# Mutating a minibinder against SdhE

The target is the FAD assembly factor SdhE from Hyphomicrobiales.

Target sequence: MDYLLGRFAEQAVDSMNSDEIAVLERLIDMQDPEIELSVYEGYSLGDKDLDTLIVLIREFHNFPGTRQ

Starting binder sequence: SAKALLKAIKEIIKAVIKIHKRSLKIKGDEKAFKRFAKNQLSKLRLKLRSSPSLRRLALRFGRRFFKKDPKLFKIFKSIVNQ

Predicted starting complex, target first:
Amino acid sequence: MDYLLGRFAEQAVDSMNSDEIAVLERLIDMQDPEIELSVYEGYSLGDKDLDTLIVLIREFHNFPGTRQ
Amino acid sequence: SAKALLKAIKEIIKAVIKIHKRSLKIKGDEKAFKRFAKNQLSKLRLKLRSSPSLRRLALRFGRRFFKKDPKLFKIFKSIVNQ
Repeated sequence: MDYLLGRFAEQAVDSMNSDEIAVLERLIDMQDPEIELSVYEGYSLGDKDLDTLIVLIREFHNFPGTRQ
Repeated sequence: SAKALLKAIKEIIKAVIKIHKRSLKIKGDEKAFKRFAKNQLSKLRLKLRSSPSLRRLALRFGRRFFKKDPKLFKIFKSIVNQ
């Protein structure tokens, strides 16, 4: 999981505003099982900003649910 | 200023990511890790010394990235808090 987060952040951080970085900070504070369920299975984290960030991570890694 | 703070936050995040990437390549070499981490964070020394919030940010990312290697996290934390 840290591998996915690190790869995404490396590419994205320069284009992020302060609000997006705050969302990233919240995401990295979450437990691995929660993040993994959202990234790999598509389950909502119950927060629109976190879910939006997960979509971007899935799109960056070209997961099957983000190919459309 | 807010612009300067945002830039510092991005620099901190990028430095920690570079240190993490290096740790994946040199696994087991704590001296090489320490040297690399020190070099990356030395560019940010004044900002880290002057801002507890930037230190907390660096440690939050470091705790995430080095959670499976407590020795590396201990080294990283020591350098952040110099």

All structures and outcomes here are computed predictions, and none has been tested experimentally.

## Helices 1 and 3 and the adjoining loop

Trial 1 makes the mutation Arg64Lys in helix 3 of the binder. The arginine forms salt bridges with target Asp2 and Asp32, rests against Ile28 and hydrogen-bonds to the backbone of Met30. The predicted effect on binding is negative, so the starting sequence remains the best design so far. Lysine keeps these contacts except the bridge to Asp2, which binder Lys67 also loses. Arginine's broad guanidinium group can probably span partners that lysine's single amine cannot.

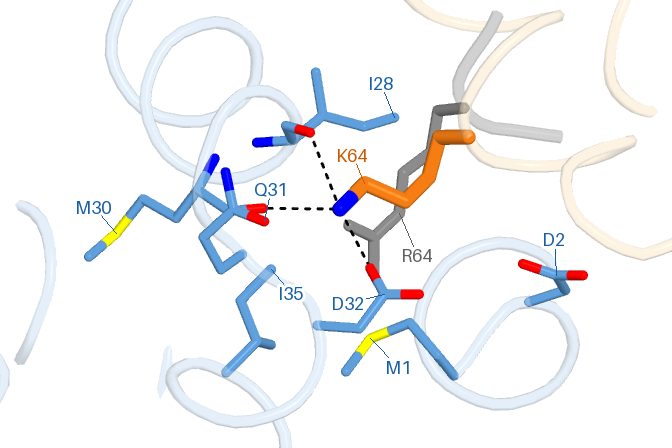
Arg64Lys near target Asp2, Ile28, Met30 and Asp32, with the old side chain gray, the new one orange and target residues blue. Here and below, any dashes link polar atoms that lie close in one sampled model; a bond that most other predictions lack is treated as absent in the text.

Trial 2 tests Leu6Ile + Ile13Thr in helix 1. Leu6 lies against target Ser18, while Ile13 only grazes target Val13 and Ile21. The variant is predicted to bind far less avidly than the best design so far. It cannot be placed reliably on the target, so there are no new contacts to interpret. Branching near the backbone at position 6 or added polarity at position 13 could be responsible.

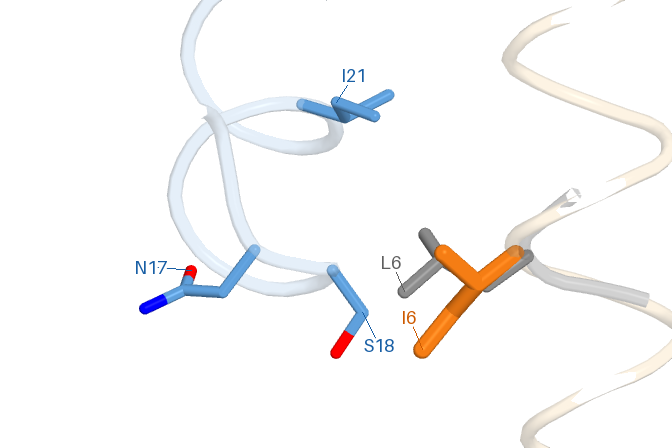
Leu6Ile, overlaid on the earlier pose, beside target Asn17, Ser18 and Ile21.

Trial 3 stays in helix 1 with Ile9Val + Lys21Leu. Ile9 touches target Ile21, and Lys21 lies along target Glu10 and forms a salt bridge with it. The bottom line is much poorer predicted binding. No dependable binding arrangement emerges. Valine has a shorter reach than isoleucine and leucine cannot pair with a carboxylate, but the trial does not separate these possible costs.

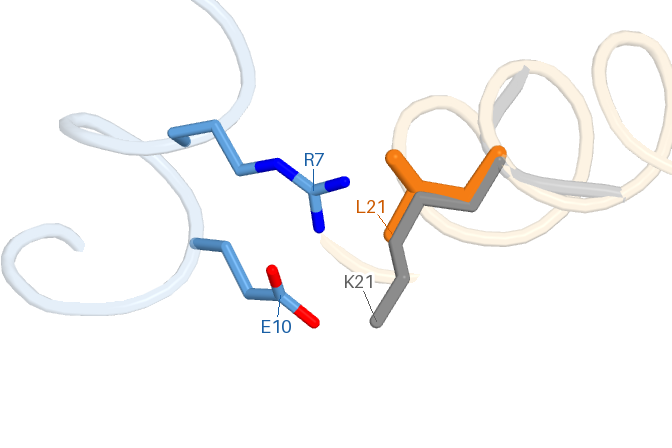
Lys21Leu, overlaid on the earlier pose, with target Arg7 and Glu10.

Trial 4 spans both helices with Leu24Met + Phe65Leu. Binder Leu24 brushes target Tyr3, and Phe65 sits against target Asp2 and Gly6. The pair is predicted to weaken binding greatly, and the binder's placement becomes uncertain. Glycine leaves backbone exposed, which a flat ring may cover better than leucine does, although the methionine could also contribute.

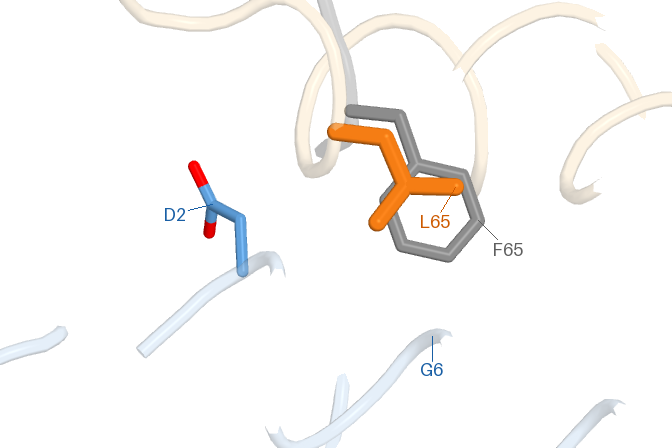
Phe65Leu beside target Asp2 and Gly6.

Trial 5 introduces Lys67Ile in the loop after helix 3, where the lysine forms salt bridges with target Asp2 and Asp32. The variant shows reduced binding in the prediction. Isoleucine makes no lasting contact with the target, which suggests that this position contributes through its charge and reach.

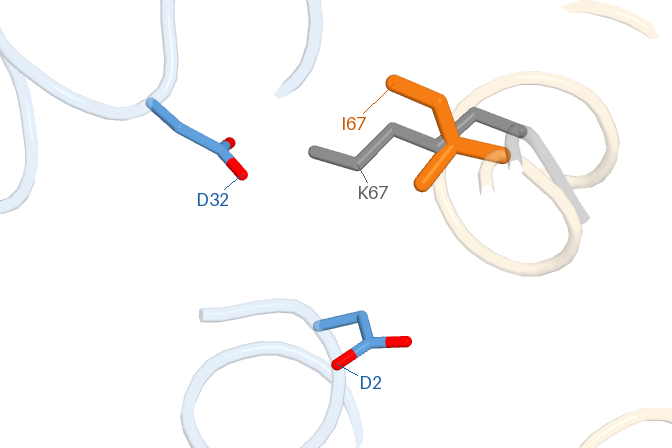
Lys67Ile with target Asp2 and Asp32.

## The first half of helix 1

Trial 6 tests Ile13Tyr + Lys14Glu. Ile13 is in faint contact with target Val13 and Ile21, while Lys14 lies against target Val13 and Asp14 and pairs with the latter's charge. The variant's predicted binding falls far short of the best design so far. No trustworthy complex results. Glutamate may repel Asp14, and tyrosine may be too bulky for its site, but neither mutation is tested alone.

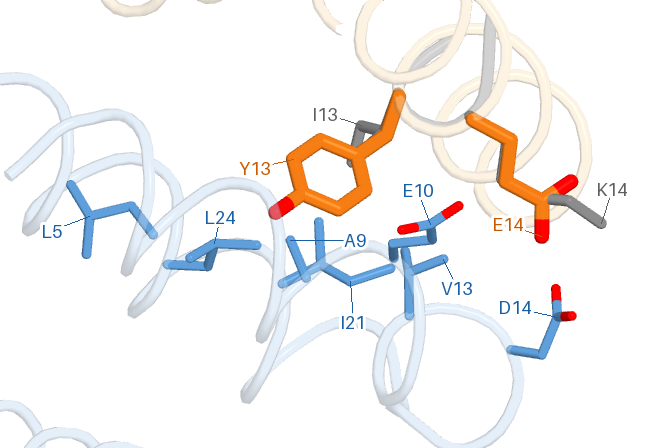
Ile13Tyr + Lys14Glu, overlaid on the earlier pose, near target Val13, Asp14 and Ile21.

Trial 7 makes the single mutation Leu6Phe, replacing the leucine that touches target Ser18. Its computed effect on binding is negative. The binder shifts, and Phe6 meets a different patch, target Leu5 and Asp32. Binder Ile9, Lys10 and Lys14 lose their packing against target Ile21, Asp14 and Val13, respectively. The ring may fit poorly where leucine sat.

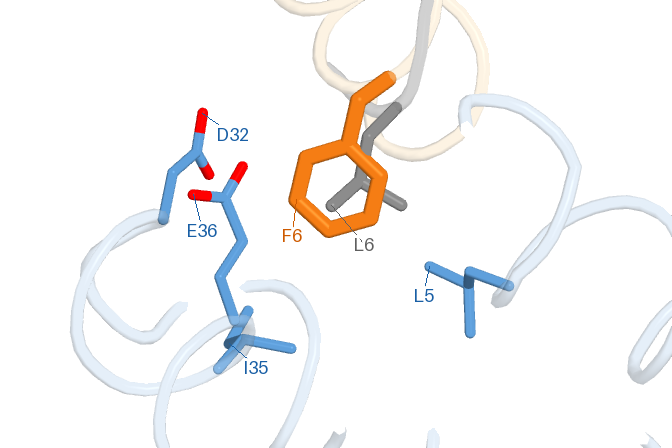
Leu6Phe near target Leu5, Asp32 and Ile35, with the old binder overlaid on the new pose.

Trial 8 replaces the same leucine, next to target Ser18, through Leu6Tyr. This variant is expected to bind much less avidly than the best design so far. It has no well-defined position on the target, so contacts cannot explain why it fares worse than phenylalanine. Together, the two trials suggest that aromatic bulk is unwelcome here.

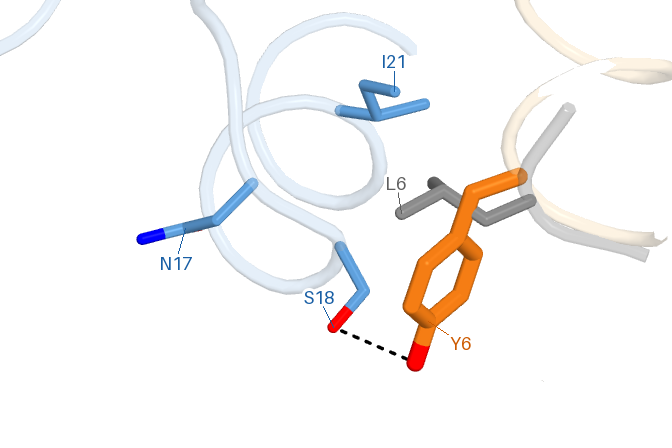
Leu6Tyr with target Asn17, Ser18 and Ile21.

## Around target Glu25

Trial 9 tests Arg60Lys + Phe65Gln in helix 3. Arg60 forms salt bridges with target Glu25 and Asp29, and Phe65 covers target Asp2 and Gly6. The verdict is far poorer predicted binding, with no reliable docking arrangement. As in trial 4, losing the ring at position 65 is a plausible cause, though a second mutation again accompanies it.

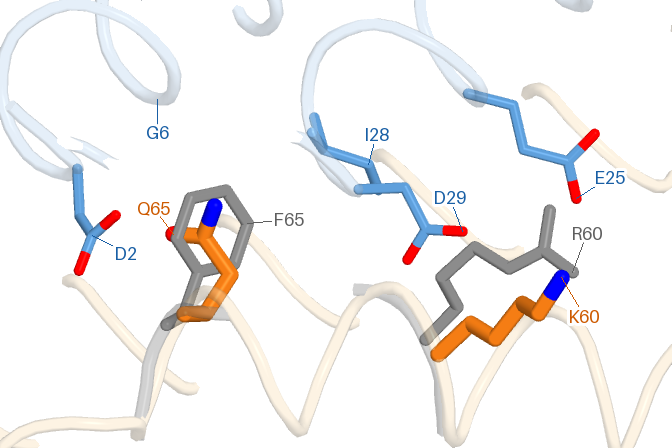
Arg60Lys + Phe65Gln, overlaid on the earlier pose, with target Asp2, Gly6, Glu25 and Asp29.

Trial 10 introduces Ile9Arg into helix 1 of what is still the starting design, where the isoleucine rests on target Ile21. The mutation is predicted to strengthen binding, and the variant becomes the best design so far. Arg9 forms a salt bridge with target Glu25. Binder Ile13 now settles against target Ile21 as Lys10 leaves it, and binder Leu6 gains contact with target Asn17. The likely benefit is that a long, positive side chain reaches an acid while a neighbor keeps the hydrophobic surface covered.

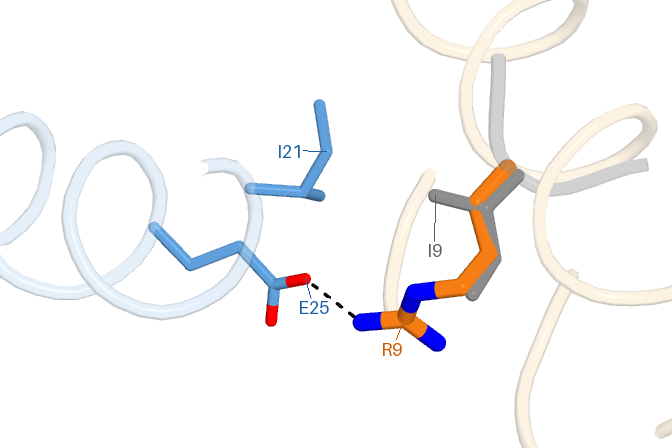
Ile9Arg beside target Ile21 and Glu25.

## Facing the target from Asp2 to Met16

Trial 11 adds Lys14Leu + His20Phe to helix 1 of the Arg9 design. Lys14 touches target Val13 and forms a salt bridge with Asp14, while His20 scarcely reaches target Asp2. The variant shows improved binding in the prediction, and both mutations are carried forward. Leu14 lies against target Glu10 and Val13, and Phe20 against target Asp2. Binder Leu24 closes on target Tyr3, although Ile17 loses target Glu10. Better nonpolar packing seems to outweigh the lost salt bridge, but the credit belongs to the pair.

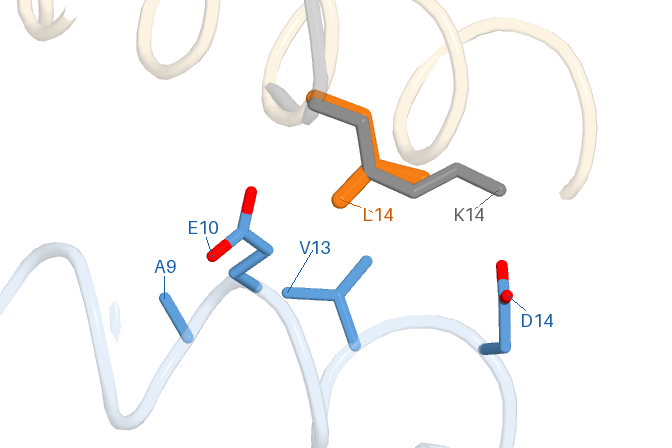
Lys14Leu among target Ala9, Glu10, Val13 and Asp14.

Trial 12 makes Arg64Glu, replacing the helix 3 arginine that links target Asp2, Asp32, Ile28 and the Met30 backbone. The variant's computed binding underperforms the best design so far by a wide margin. Glu64 still touches Ile28, but the salt bridges and hydrogen bond disappear, and its negative charge sits close to both aspartates. Repulsion probably makes this mutation costlier than lysine was.

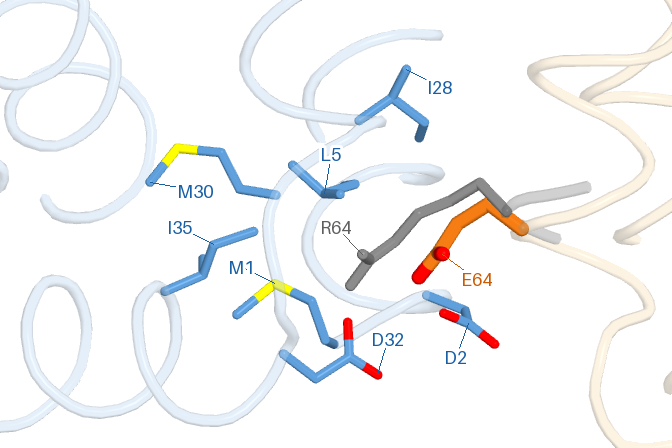
Arg64Glu with target Asp2, Ile28, Met30 and Asp32.

Trial 13 tests Lys10Leu in helix 1. The lysine lies across target Val13 and Asp14 and hydrogen-bonds to the backbone of Asp14 and Met16. The predicted effect on binding is strongly negative, and the binder finds no convincing placement. A leucine side chain cannot donate hydrogen bonds, so the lysine's amine is probably an anchor. The same substitution that was accepted at position 14 thus meets different demands one helical turn away.

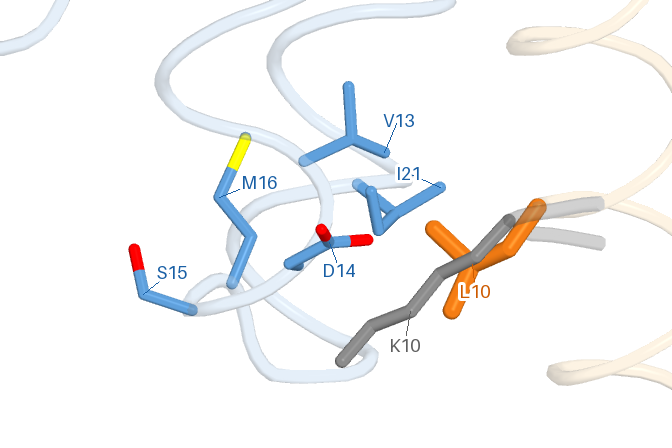
Lys10Leu near target Val13, Asp14 and Met16.

Trial 14 introduces Phe20Trp, enlarging the ring that rests on target Asp2. The variant is expected to bind about as well as the best design so far, and Phe20 stays. Trp20 reaches target Asp2, Tyr3 and Gly6, and binder Phe65 gains target Leu5. However, binder Ile17 loses Gly6 and binder Leu24 loses Tyr3. The larger ring appears mostly to take over surface that its neighbors already covered.

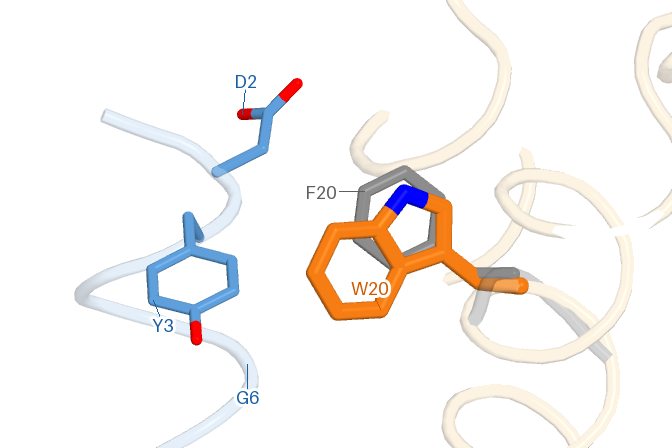
Phe20Trp with target Asp2, Tyr3 and Gly6.

## Helix 3 at target Asp29 and Asp32

Trial 15 makes Arg60Lys on its own. In the current design, Arg60 touches target Glu25, Ile28 and Asp29, forms salt bridges with both acids and hydrogen-bonds to the Glu25 backbone. The bottom line is improved predicted binding, and Lys60 joins Arg9, Leu14 and Phe20. Lysine keeps the Asp29 bridge and the packing against Glu25 and Ile28, but gives up both polar bonds to Glu25. These contacts do not explain the gain, though binder Arg9 may already satisfy that acid. The result points toward Phe65Gln as the difficulty in trial 9, with the caution that the surrounding sequence has since changed.

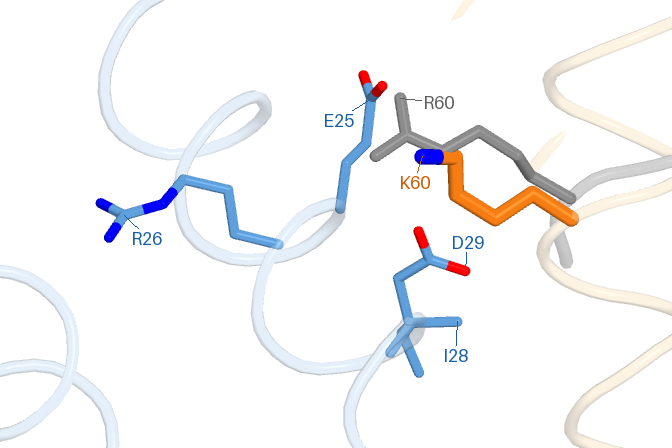
Arg60Lys beside target Glu25, Ile28 and Asp29.

Trial 16 tests Phe20Asn + Arg64Lys. Phe20 now covers target Asp2 and Tyr3. Arg64 bridges target Asp2 and Asp32, rests on Ile28 and hydrogen-bonds to the backbone of Ile28 and Met30. The pair is predicted to weaken binding. Asn20 only skims Asp2, and Lys64 loses its bridge to that residue while gaining contact with target Met1. Packing along helix 1 also rearranges, with binder Leu24 leaving Tyr3. Both mutations may loosen the hold around Asp2, consistent with trial 1.

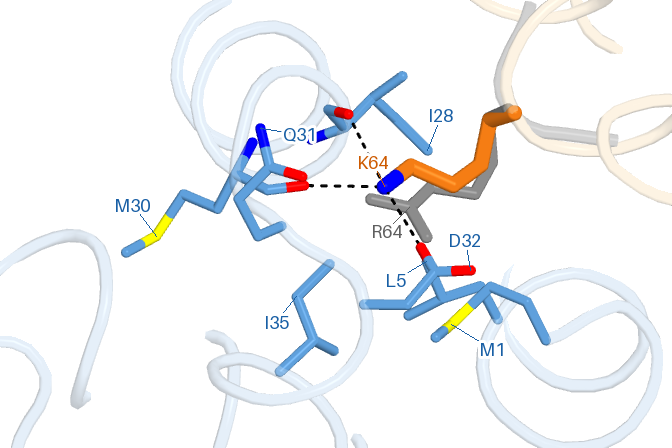
Arg64Lys near target Met1, Ile28, Met30 and Asp32.

Trial 17 applies Arg64Tyr to the same arginine, with its salt bridges and backbone hydrogen bonds. The variant shows reduced computed binding and is set aside. Tyr64 lies against target Asp2, Leu5 and Ile28 and hydrogen-bonds to Asp32, while binder Lys68 picks up a salt bridge with Asp2. These contacts apparently replace only part of what arginine supplies.

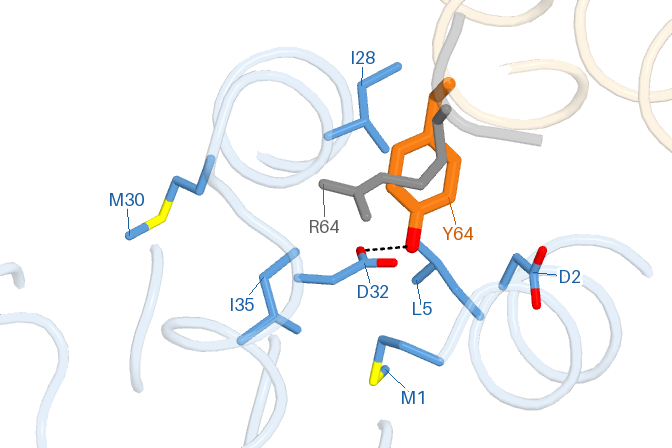
Arg64Tyr with target Asp2, Leu5, Ile28 and Asp32.

## The whole interface

The best design overall comes from trial 15 and carries Ile9Arg + Lys14Leu + His20Phe + Arg60Lys. It is predicted to bind far better than the starting design, and its interface is modelled with confidence.

Final binder sequence: SAKALLKARKEIILAVIKIFKRSLKIKGDEKAFKRFAKNQLSKLRLKLRSSPSLRRLALKFGRRFFKKDPKLFKIFKSIVNQ

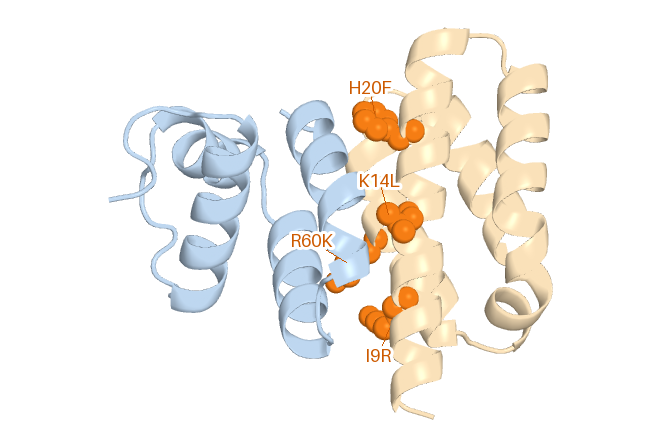
The final complex, with the target pale blue, the binder pale orange and side chains that differ from the start as orange spheres.

The predictions favor a binder that meets the acidic residues of SdhE with well-placed positive charges. Binder Arg64 and Lys67 engage target Asp2 and Asp32, while binder Arg9, Lys21 and Lys60 pair with target Glu25, Glu10 and Asp29, respectively. Binder Lys10 supplies hydrogen bonds to the target backbone. The choice of positive residue matters, since arginine is preferred at position 64 and lysine at position 60.

Among these charges, the favored design places nonpolar side chains: Leu6, Ile13, Leu14, Ile17, Phe20 and Leu24 on helix 1, and Leu57, Phe61 and Phe65 on helix 3. Phenylalanine and tryptophan serve about equally at position 20. The support for Leu14 and Phe65 comes from paired mutations, and that for Ile17, Leu57 and Phe61 from modelled contacts alone.

The predictions argue against aromatic rings at binder position 6, against swapping Lys10 or Lys67 for aliphatic residues, and against replacing Arg64, above all with a negative charge facing the target's aspartates.